# An antibody Fv against the helix and strand edge of HypA

The surface this antibody covers on HypA, a hydrogenase maturation factor from Desulfovibrio, consists mainly of the N-terminal helix and a neighbouring β-strand. It offers hydrophobic side chains, charged groups and exposed backbone.

Target sequence: MHELALAQGMLDIATEELSRHNCKRLTLLRVNVGAMSGVVPECLDFAFSSLVQGTVHEGARLEIVKIPLKLKCICGEEFEADNGPFDLPACPKCGEVIGHRVLAGKEMQVDWIEGE

Starting Fv: VH: DVQLQESGPSLVKPSQTLSLTCSVTGDSVSSGRWSWIRKFPGNRLEYMGYVYQEELSFYNPSLKSRISITRDTSKNQYYLDLNSVTTEDTATYYCANKDLDYWGQGTLVTVSA VL: DIVLTQSPATLSVTPGNSVSLSCRASQSVSNYLHWYQQKSHESPRLLIKYASTLVSGIPSRFSGSGSGTDFTLSINSVETEDFGMYFCQQSHNLLQTFGGGTKLEIK

In silico complex, binder last:
């Protein structure tokens, strides 16, 4: 499962950061997840919970911040799309539905870590 | 022995995307964290961010709407894309490993009309 | 962001004399403070890691001290090859930051 490997990578980053602050237990991990990242937030949350269960980090909260898809049409118009994953977003200026360049929405970023 | 080398254009026009490649030998980009740093005129260094396994990343908040760091494990390379550049992005760009103890030679990128 | 303030901005010294360079952090970075040398047209070279650990291959005339917010790089008996820029860098936080640098130049 891609989300399990991703959750493990997040935990690697978090635990290394905790060690630098002499923290032993993760309490909060915040990540930015783009709409077009290919990550299902519910699957990621489940994978993370499974990885921390039975460890010192059990009960740690994963906070997922969803980043909307931002596109640039060939006509030059920049716009956000919050359509479903299979809806082709139309440019609000010219109506074109294909050929858009992705400006944001592919993110998979660690944003914030807390521990004790 | 780890070696890193930057490559890419030395001149980019404002509003375009600055794109650089770091070629790595002596280690694999498939594991570990791989960084980009830049040095502005006037000797100010700025940590830009890194890419990690599963395409996880951390980006400097001042850049995170414009920056993308990606990798290609088959070529043993990783990349910097910085969108919508201005003349204030003129700098020498370095790639470096996780602990910043191995650096590339640096490449000067000038943003000018 | 953790701000690292280096002083002095420029230090002129006659070879053979000893110098100390200062780095002050806006908040504690524990011992996660590192020192780099950068000569003209070269990339940064790591000298000291974790405040006081001399990197393999670096001359023993270099030493580092401090913890928390106040750090010092010392060069005993400066040699002509030591002239250039010196930067401190912290890795305590996810966002790593660098000091503004100290230029070491011949007097």
């Amino acid at each position: 499962m891609h989300e399990l490997a991703l959750a493990q990578g997040m935990l690697d980053i978090a635990t290394e950061e905790l060690s630098r602050h002499n923290c032993k237990r993760l309490t909060l991990l915040r990540v930015n997840v783009g709409a077009m990242s290919g990550v299902v937030p519910e699957c990621l949350d489940f994978a993370f919970s499974s990885l921390v269960q039975g460890t010192v980090h059990e009960g740690a909260r994963l906070e997922i911040v969803k980043i909307p898809l931002k596109l640039k049409c060939i006509c030059g118009e920049e716009f956000e799309a919050d359509n479903g994953p299979f809806d082709l977003p139309a440019c609000p200026k010219c109506g074109e539905v294909i050929g858009h360049r992705v400006l944001a929405g592919k993110e998979m970023q660690v944003d914030w870590i807390e521990g004790e | 022995d780890v070696q890193l080398q930057e490559s890419g254009p030395s001149l980019v026009k404002p509003s375009q995307t600055l794109s650089l490649t770091c070629s790595v030998t002596g280690d694999s980009v498939s594991s570990g964290r791989w960084s980009w740093i830049r040095k502005f005129p006037g000797n100010r260094l700025e940590y830009m961010g890194y890419v990690y396994q599963e395409e996880l990343s951390f980006y400097n908040p001042s850049l995170k709407s414009r920056i993308s760091i990606t990798r290609d494990t088959s070529k043993n390379q990783y990349y910097l894309d910085l969108n919508s550049v201005t003349t204030e992005d003129t700098a020498t760009y370095y790639c470096a490993n996780k602990d910043l103890d191995y650096w590339g030679q640096g490449t000067l990128v000038t943003v000018s009309a | 962001d953790i701000v690292l303030t280096q002083s002095p901005a420029t230090l002129s010294v006659t070879p053979g004399n000893s110098v100390s360079l200062s780095c002050r952090a806006s908040q504690s970075v524990s011992n996660y403070l590192h020192w780099y040398q950068q000569k003209s047209h070269e990339s940064p070279r790591l000298l000291i890691k974790y405040a006081s650990t001399l990197v393999s291959g670096i001359p023993s005339r270099f030493s580092g001290s401090g913890s928390g917010t106040d750090f010092t790089l010392s060069i005993n008996s400066v040699e002509t090859e030591d002239f250039g820029m010196y930067f401190c860098q912290q890795s305590h936080n996810l966002l790593q930051t660098f000091g503004g640098g100290t230029k070491l130049e011949i007097k």

All structures and outcomes here are computed predictions, untested by experiment.

HC and LC mark the binder's heavy and light chains, and residues without a prefix belong to the target. Numbering is sequential along each chain, rather than following an antibody scheme. Each design is made from, and compared with, the best one so far, called the parent.

At the start, the heavy chain's CDR-H2 lies across the helix from A5 to I13 and reaches the strand at M108 to V110. HC R33 and HC K98 form salt bridges with E16, while the light chain meets E17, R20 and H21 farther along the helix.

## The strand edge and the light chain near R20

HC S57M, in CDR-H2, underperforms the parent in silico. The serine pairs its backbone with those of M108 and V110, much as a strand joins a sheet, and makes a further hydrogen bond to the M108 backbone. With methionine, the model cannot place the binder reliably. A long side chain without a hydroxyl may fit poorly so close to the target's main chain.

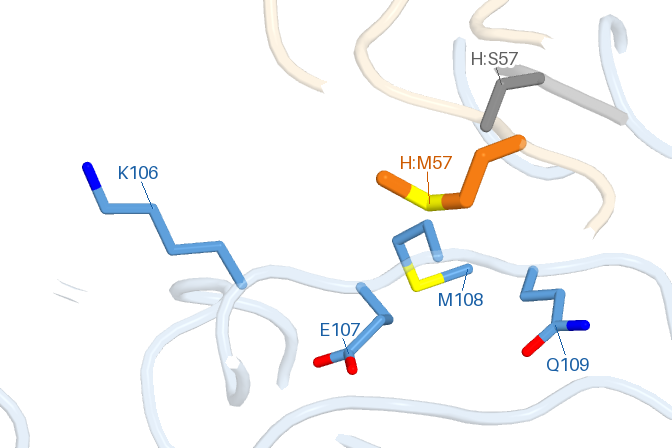
HC S57M beside K106, E107, M108 and Q109, with the old side chain in gray, the new one in orange and target residues in blue. Each close-up shows one of several predicted models, with close polar atoms joined by dashes; a bond that most other predictions lack is treated as absent in the text.

LC S91A, in CDR-L3, performs about as well as the parent and is not adopted. Serine and alanine both hydrogen-bond to R20 through their backbone, so the hydroxyl appears dispensable.

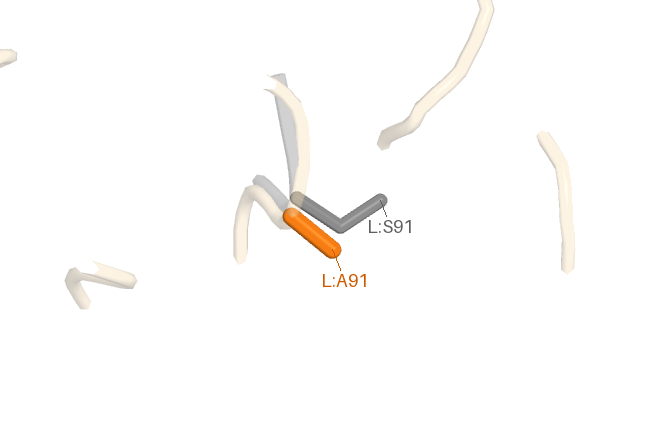
LC S91A, with no target residue near enough to be drawn.

With HC S57N, the design underperforms by a wide margin. No trustworthy pose emerges to replace serine's pairing with M108 and V110. Asparagine can form hydrogen bonds, yet like methionine it is larger than serine, which suggests that polarity alone is not enough here.

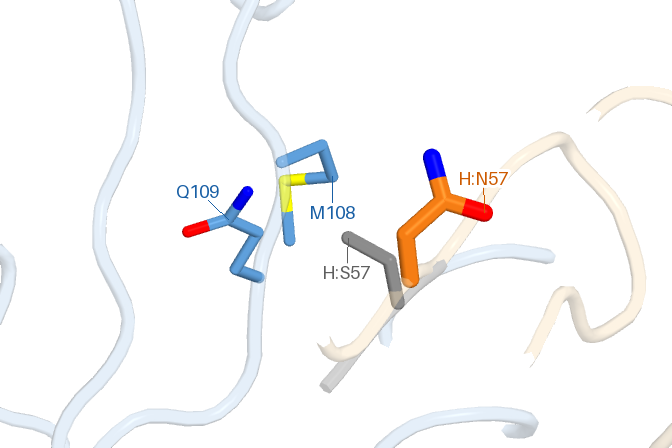
HC S57N next to M108 and Q109.

HC L56M, one position earlier in CDR-H2, underperforms in silico. Leucine nestles among L6, G9, M10, I13 and M108, bridging helix and strand, whereas the methionine design has an uncertain pose. Both residues are hydrophobic, so leucine's branched, less flexible shape is probably what suits this patch.

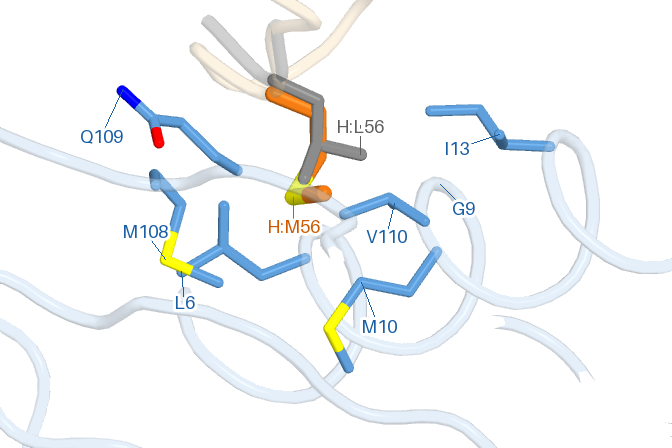
HC L56M among L6, G9, M10, I13, M108, Q109 and V110.

## CDR-L3 at the end of the helix

LC H92Y outperforms the parent in silico and takes its place. Histidine rests against H21 and hydrogen-bonds to it through the backbone. Tyrosine keeps both contacts, adds another hydrogen bond to H21, and engages R20 through packing and a backbone hydrogen bond. The larger ring plausibly covers more of this end of the helix.

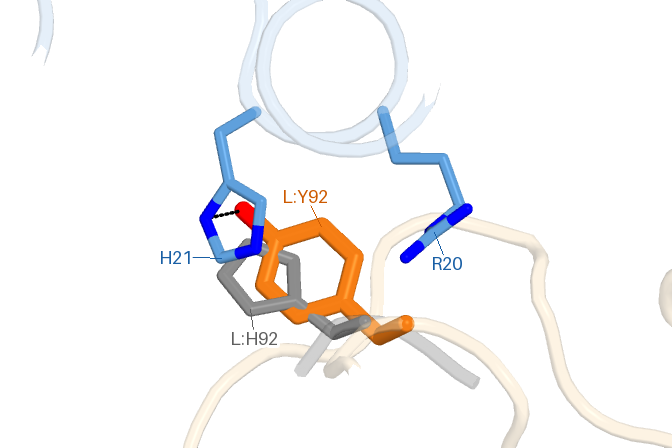
LC H92Y with R20 and H21.

Next door, LC N93K underperforms heavily. Asparagine's hydrogen bond to H21 disappears, and lysine only grazes E17 and R20. It forms no salt bridge with E17, and its long side chain seems ill placed to serve H21.

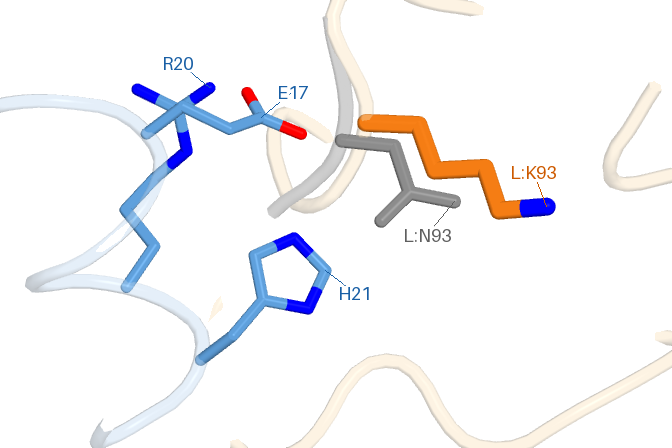
LC N93K near E17, R20 and H21.

LC N93D comes out roughly level with the parent, so asparagine stays. Aspartate has nearly the same shape and preserves the hydrogen bond to H21, although it brings a negative charge close to E17. Reaching H21 appears to matter more than avoiding that repulsion.

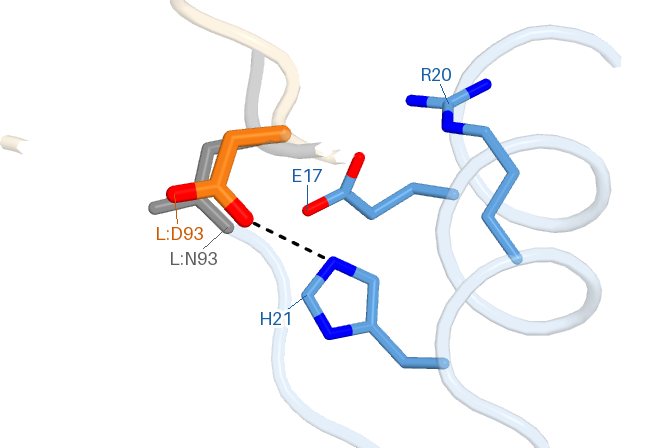
LC N93D alongside E17, R20 and H21.

Combining HC R33I, in CDR-H1, with LC N93E gives a design that underperforms in silico. Isoleucine gives up arginine's salt bridge with E16 and finds no lasting partner. Glutamate, one carbon longer than aspartate, loses the H21 hydrogen bond and merely brushes E17, R20 and H21. Elsewhere, HC Q53 gains a hydrogen bond to the A5 backbone and packing against G9. Either lost interaction could account for the decline.

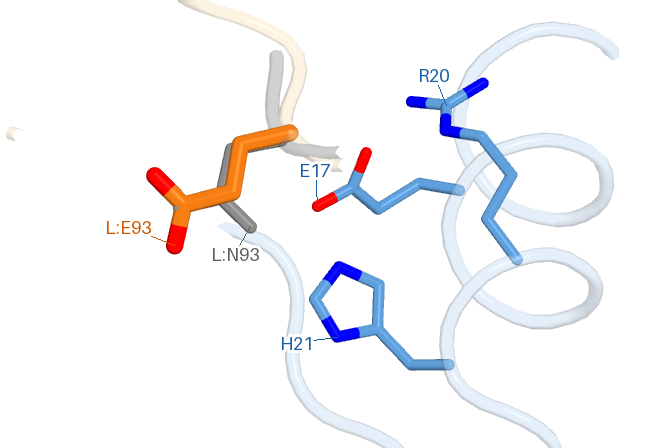
The LC N93E mutation with E17, R20 and H21.

LC S91D leaves performance essentially unchanged and is not carried forward. Aspartate retains serine's backbone hydrogen bond to R20 and adds a salt bridge with it. Meanwhile, LC Y92 loses its backbone bond to R20, and HC L56 its packing against M108. These changes may cancel: a new salt bridge does not guarantee a better design.

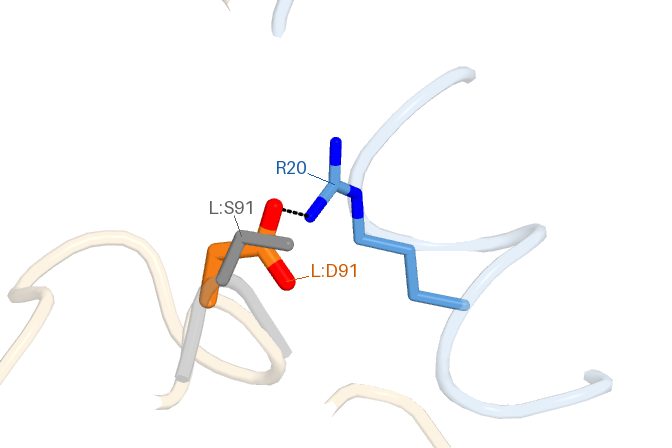
LC S91D beside R20.

## The middle of the helix

Together, HC R33K and HC Y50F outperform the parent in silico, and both are carried forward. Lysine maintains arginine's salt bridge with E16. In CDR-H2, where tyrosine only skims I13, phenylalanine settles against it. HC L56 also picks up V110, and LC L94 shifts its packing from I113 to I13. Removing the hydroxyl may let nonpolar groups close around I13, though the two mutations' contributions cannot be separated.

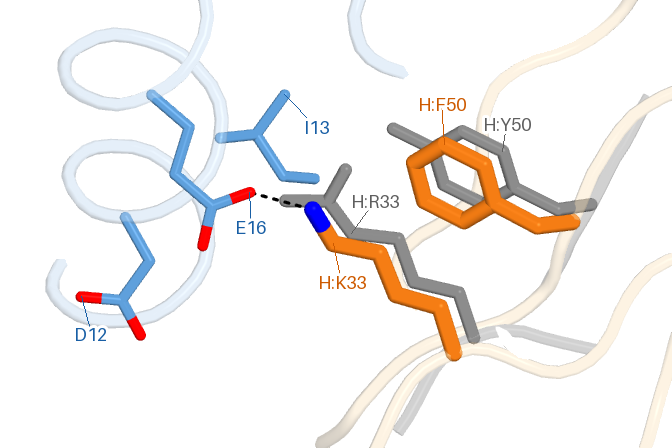
HC R33K and HC Y50F with D12, I13 and E16.

The HC F50L design underperforms this new parent. Leucine fails to hold phenylalanine's contact with I13, and its neighbours suffer too: HC K33 loses the E16 salt bridge, and HC Y52 loses its packing against G9 and its hydrogen bond to D12. The aromatic ring seems to supply reach and support that a smaller hydrophobic group cannot.

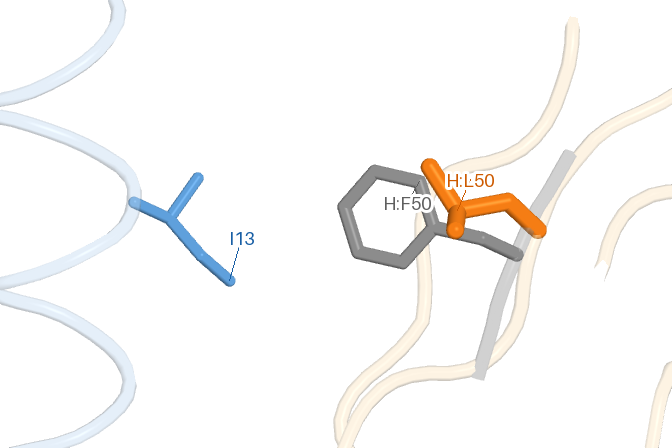
HC F50L near I13.

HC F50Y paired with LC N93S also underperforms in silico. The restored tyrosine makes only glancing contact with I13, HC L56 lets go of V110, and LC L94 returns from I13 to I113. Serine, shorter than asparagine, loses the hydrogen bond to H21. The reversal in packing fits a preference for phenylalanine, but the light-chain mutation may share the blame.

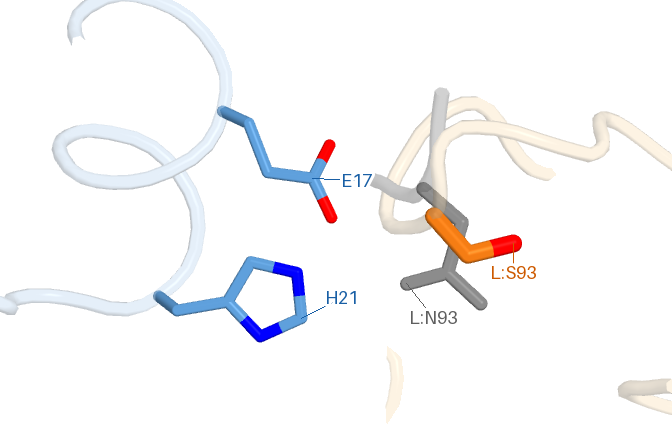
The LC N93S mutation with E17 and H21.

## CDR-H2 and CDR-L1, at opposite ends of the site

A design carrying HC S57R and LC Y32V underperforms the parent severely. Arginine preserves the backbone pairing with M108 and V110 but lacks serine's extra bond to M108. In CDR-L1, valine still lies against R20, as tyrosine does. HC E54 loses its hydrogen bond to target residue H2, and HC K33 now sits near the similarly charged R20. The result agrees with the other enlargements of HC S57, though either mutation could contribute.

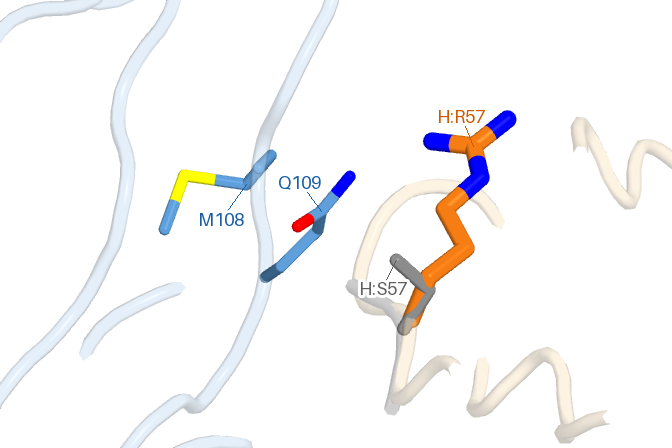
The HC S57R mutation beside M108 and Q109.

On its own, LC Y32E underperforms in silico. Glutamate takes over tyrosine's packing against R20 without forming a salt bridge. HC K33 again ends up near R20, and HC L56 loses V110. Since this approach of positive charges accompanies both replacements of LC Y32, the aromatic ring may help hold R20 in a favorable position.

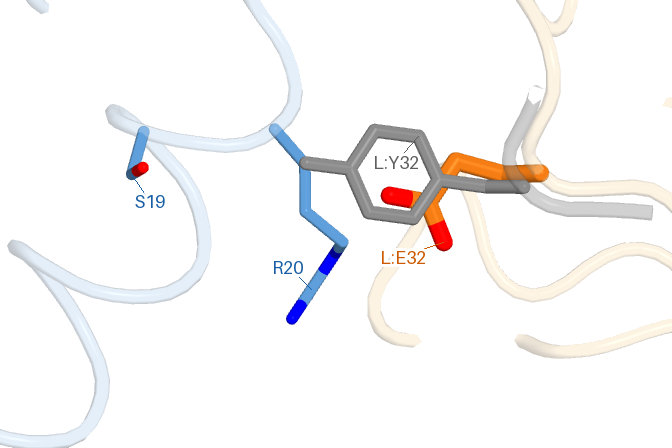
LC Y32E with S19 and R20.

## CDR-H2 between helix and strand

HC E55N and HC Y59S jointly outperform the parent and are both adopted. Glutamate at HC 55 is in marginal contact with M108, as asparagine is with L6 and M108. Serine gives up most of tyrosine's packing against Q109, and HC L56 loses L6. The contacts do not explain this gain, and neither mutation can be credited alone.

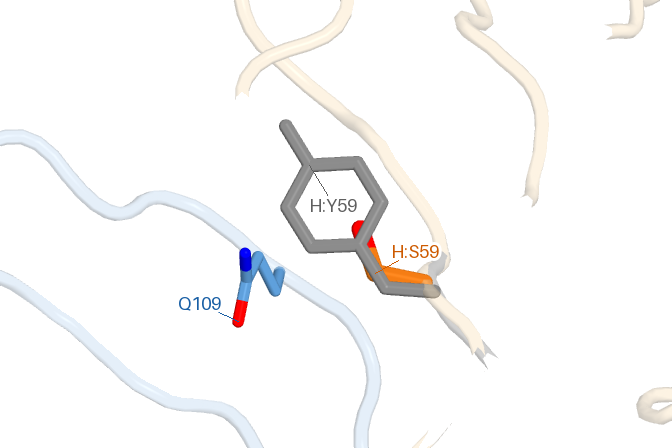
The HC Y59S mutation next to Q109.

With HC Q53V, the design outperforms in silico and becomes the parent. Glutamine lightly touches A5, G9 and D12, and valine is just as peripheral to A5, L6 and G9, while HC L56 gains packing against Q109. A compact nonpolar residue may suit this part of the helix or steady the loop, but the direct contacts offer little evidence.

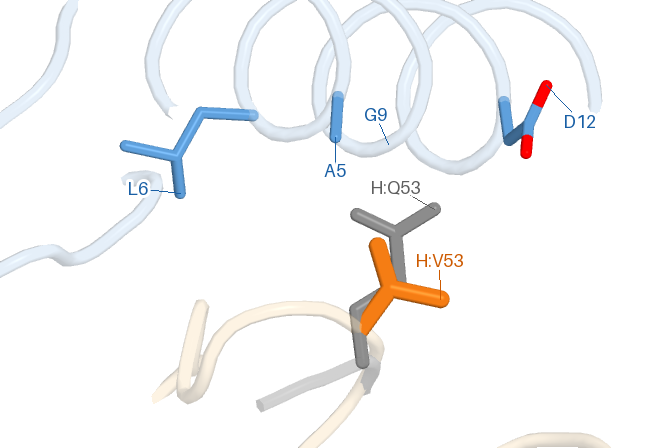
HC Q53V near A5, L6, G9 and D12.

HC L56R underperforms by a large margin. In the parent, leucine is surrounded by G9, M10, I13, M108, Q109 and V110; with arginine, the model finds no dependable arrangement of the complex. Burying a charge in this mostly nonpolar patch should be costly, and the methionine result suggests that shape matters as well.

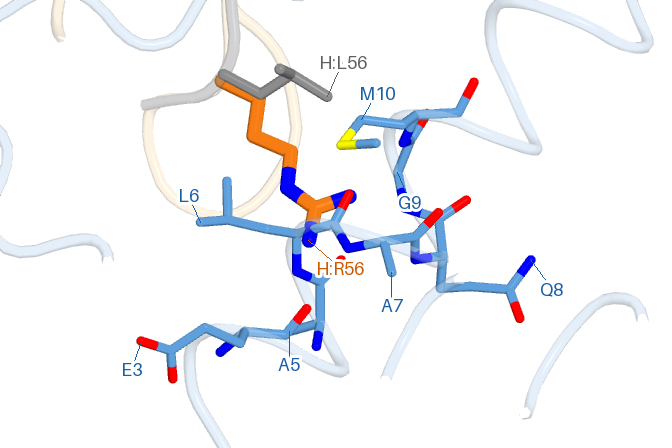
HC L56R laid onto the earlier design's pose, with E3, A5, L6, A7, Q8, G9 and M10.

## CDR-L3 beside R20 and H21

The reversion LC Y92H performs on a par with the parent, which keeps its tyrosine. Histidine gives up the packing against R20 and one hydrogen bond to H21. However, it retains backbone bonds to both, still rests against H21, and adds a hydrogen bond to the R20 backbone. Tyrosine's earlier advantage therefore seems to depend on the rest of the design.

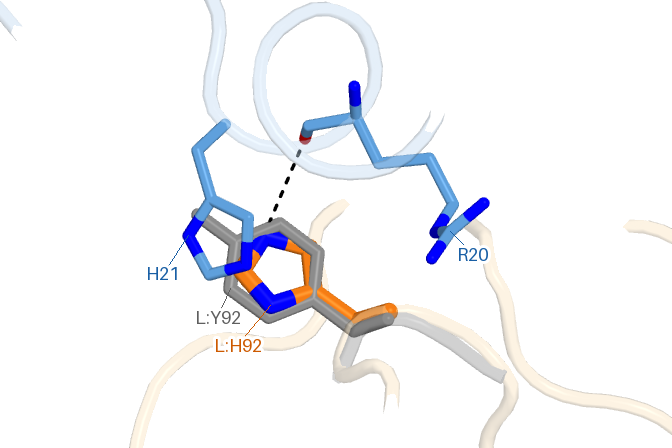
LC Y92H with R20 and H21.

## The whole interface

The best design carries HC R33K, HC Y50F, HC Q53V, HC E55N, HC Y59S and LC H92Y. It far outperforms the starting Fv in silico, and its interface is predicted with confidence. The model also shows framework hydrogen bonds from HC T17 to R101 and from HC N83 to the L103 backbone.

Final Fv: VH: DVQLQESGPSLVKPSQTLSLTCSVTGDSVSSGKWSWIRKFPGNRLEYMGFVYVENLSFSNPSLKSRISITRDTSKNQYYLDLNSVTTEDTATYYCANKDLDYWGQGTLVTVSA VL: DIVLTQSPATLSVTPGNSVSLSCRASQSVSNYLHWYQQKSHESPRLLIKYASTLVSGIPSRFSGSGSGTDFTLSINSVETEDFGMYFCQQSYNLLQTFGGGTKLEIK

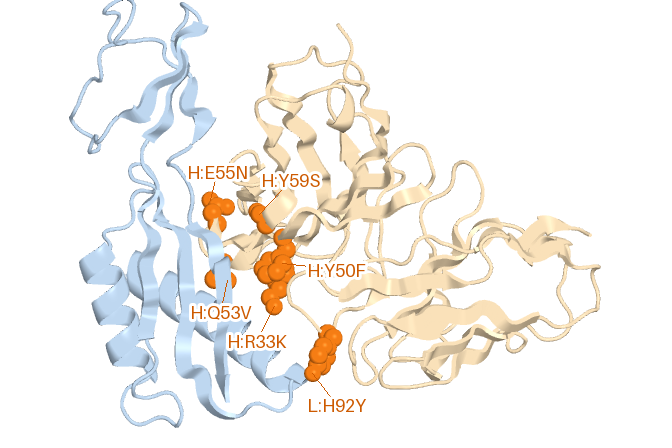
The final complex, with the target in pale blue, the binder in pale orange and side chains that differ from the start as orange spheres.

For the hydrophobic centre of this site, the predictions favor leucine at HC 56, between helix and strand, and phenylalanine at HC 50, against I13. They favor a small serine at HC 57, where the backbone pairs with M108 and V110. HC Y52, HC E54 and LC L94 also contact the helix in the best design, though no mutation tests them.

Along the polar stretch, the predictions favor a positive residue at HC 33 facing E16, tyrosine at LC 32 against R20, and asparagine or aspartate at LC 93 to hydrogen-bond with H21. LC 92 accepts tyrosine or histidine in the final setting, and LC 91 tolerates serine, alanine or aspartate. At the margins, they favor valine at HC 53 and the pair HC N55 and HC S59, for reasons that remain unclear.

The changes to avoid, by these predictions, are enlarging HC 57, replacing the HC 56 leucine with methionine or arginine, removing the ring at HC 50 or LC 32, and giving LC 93 a side chain that loses the hydrogen bond to H21.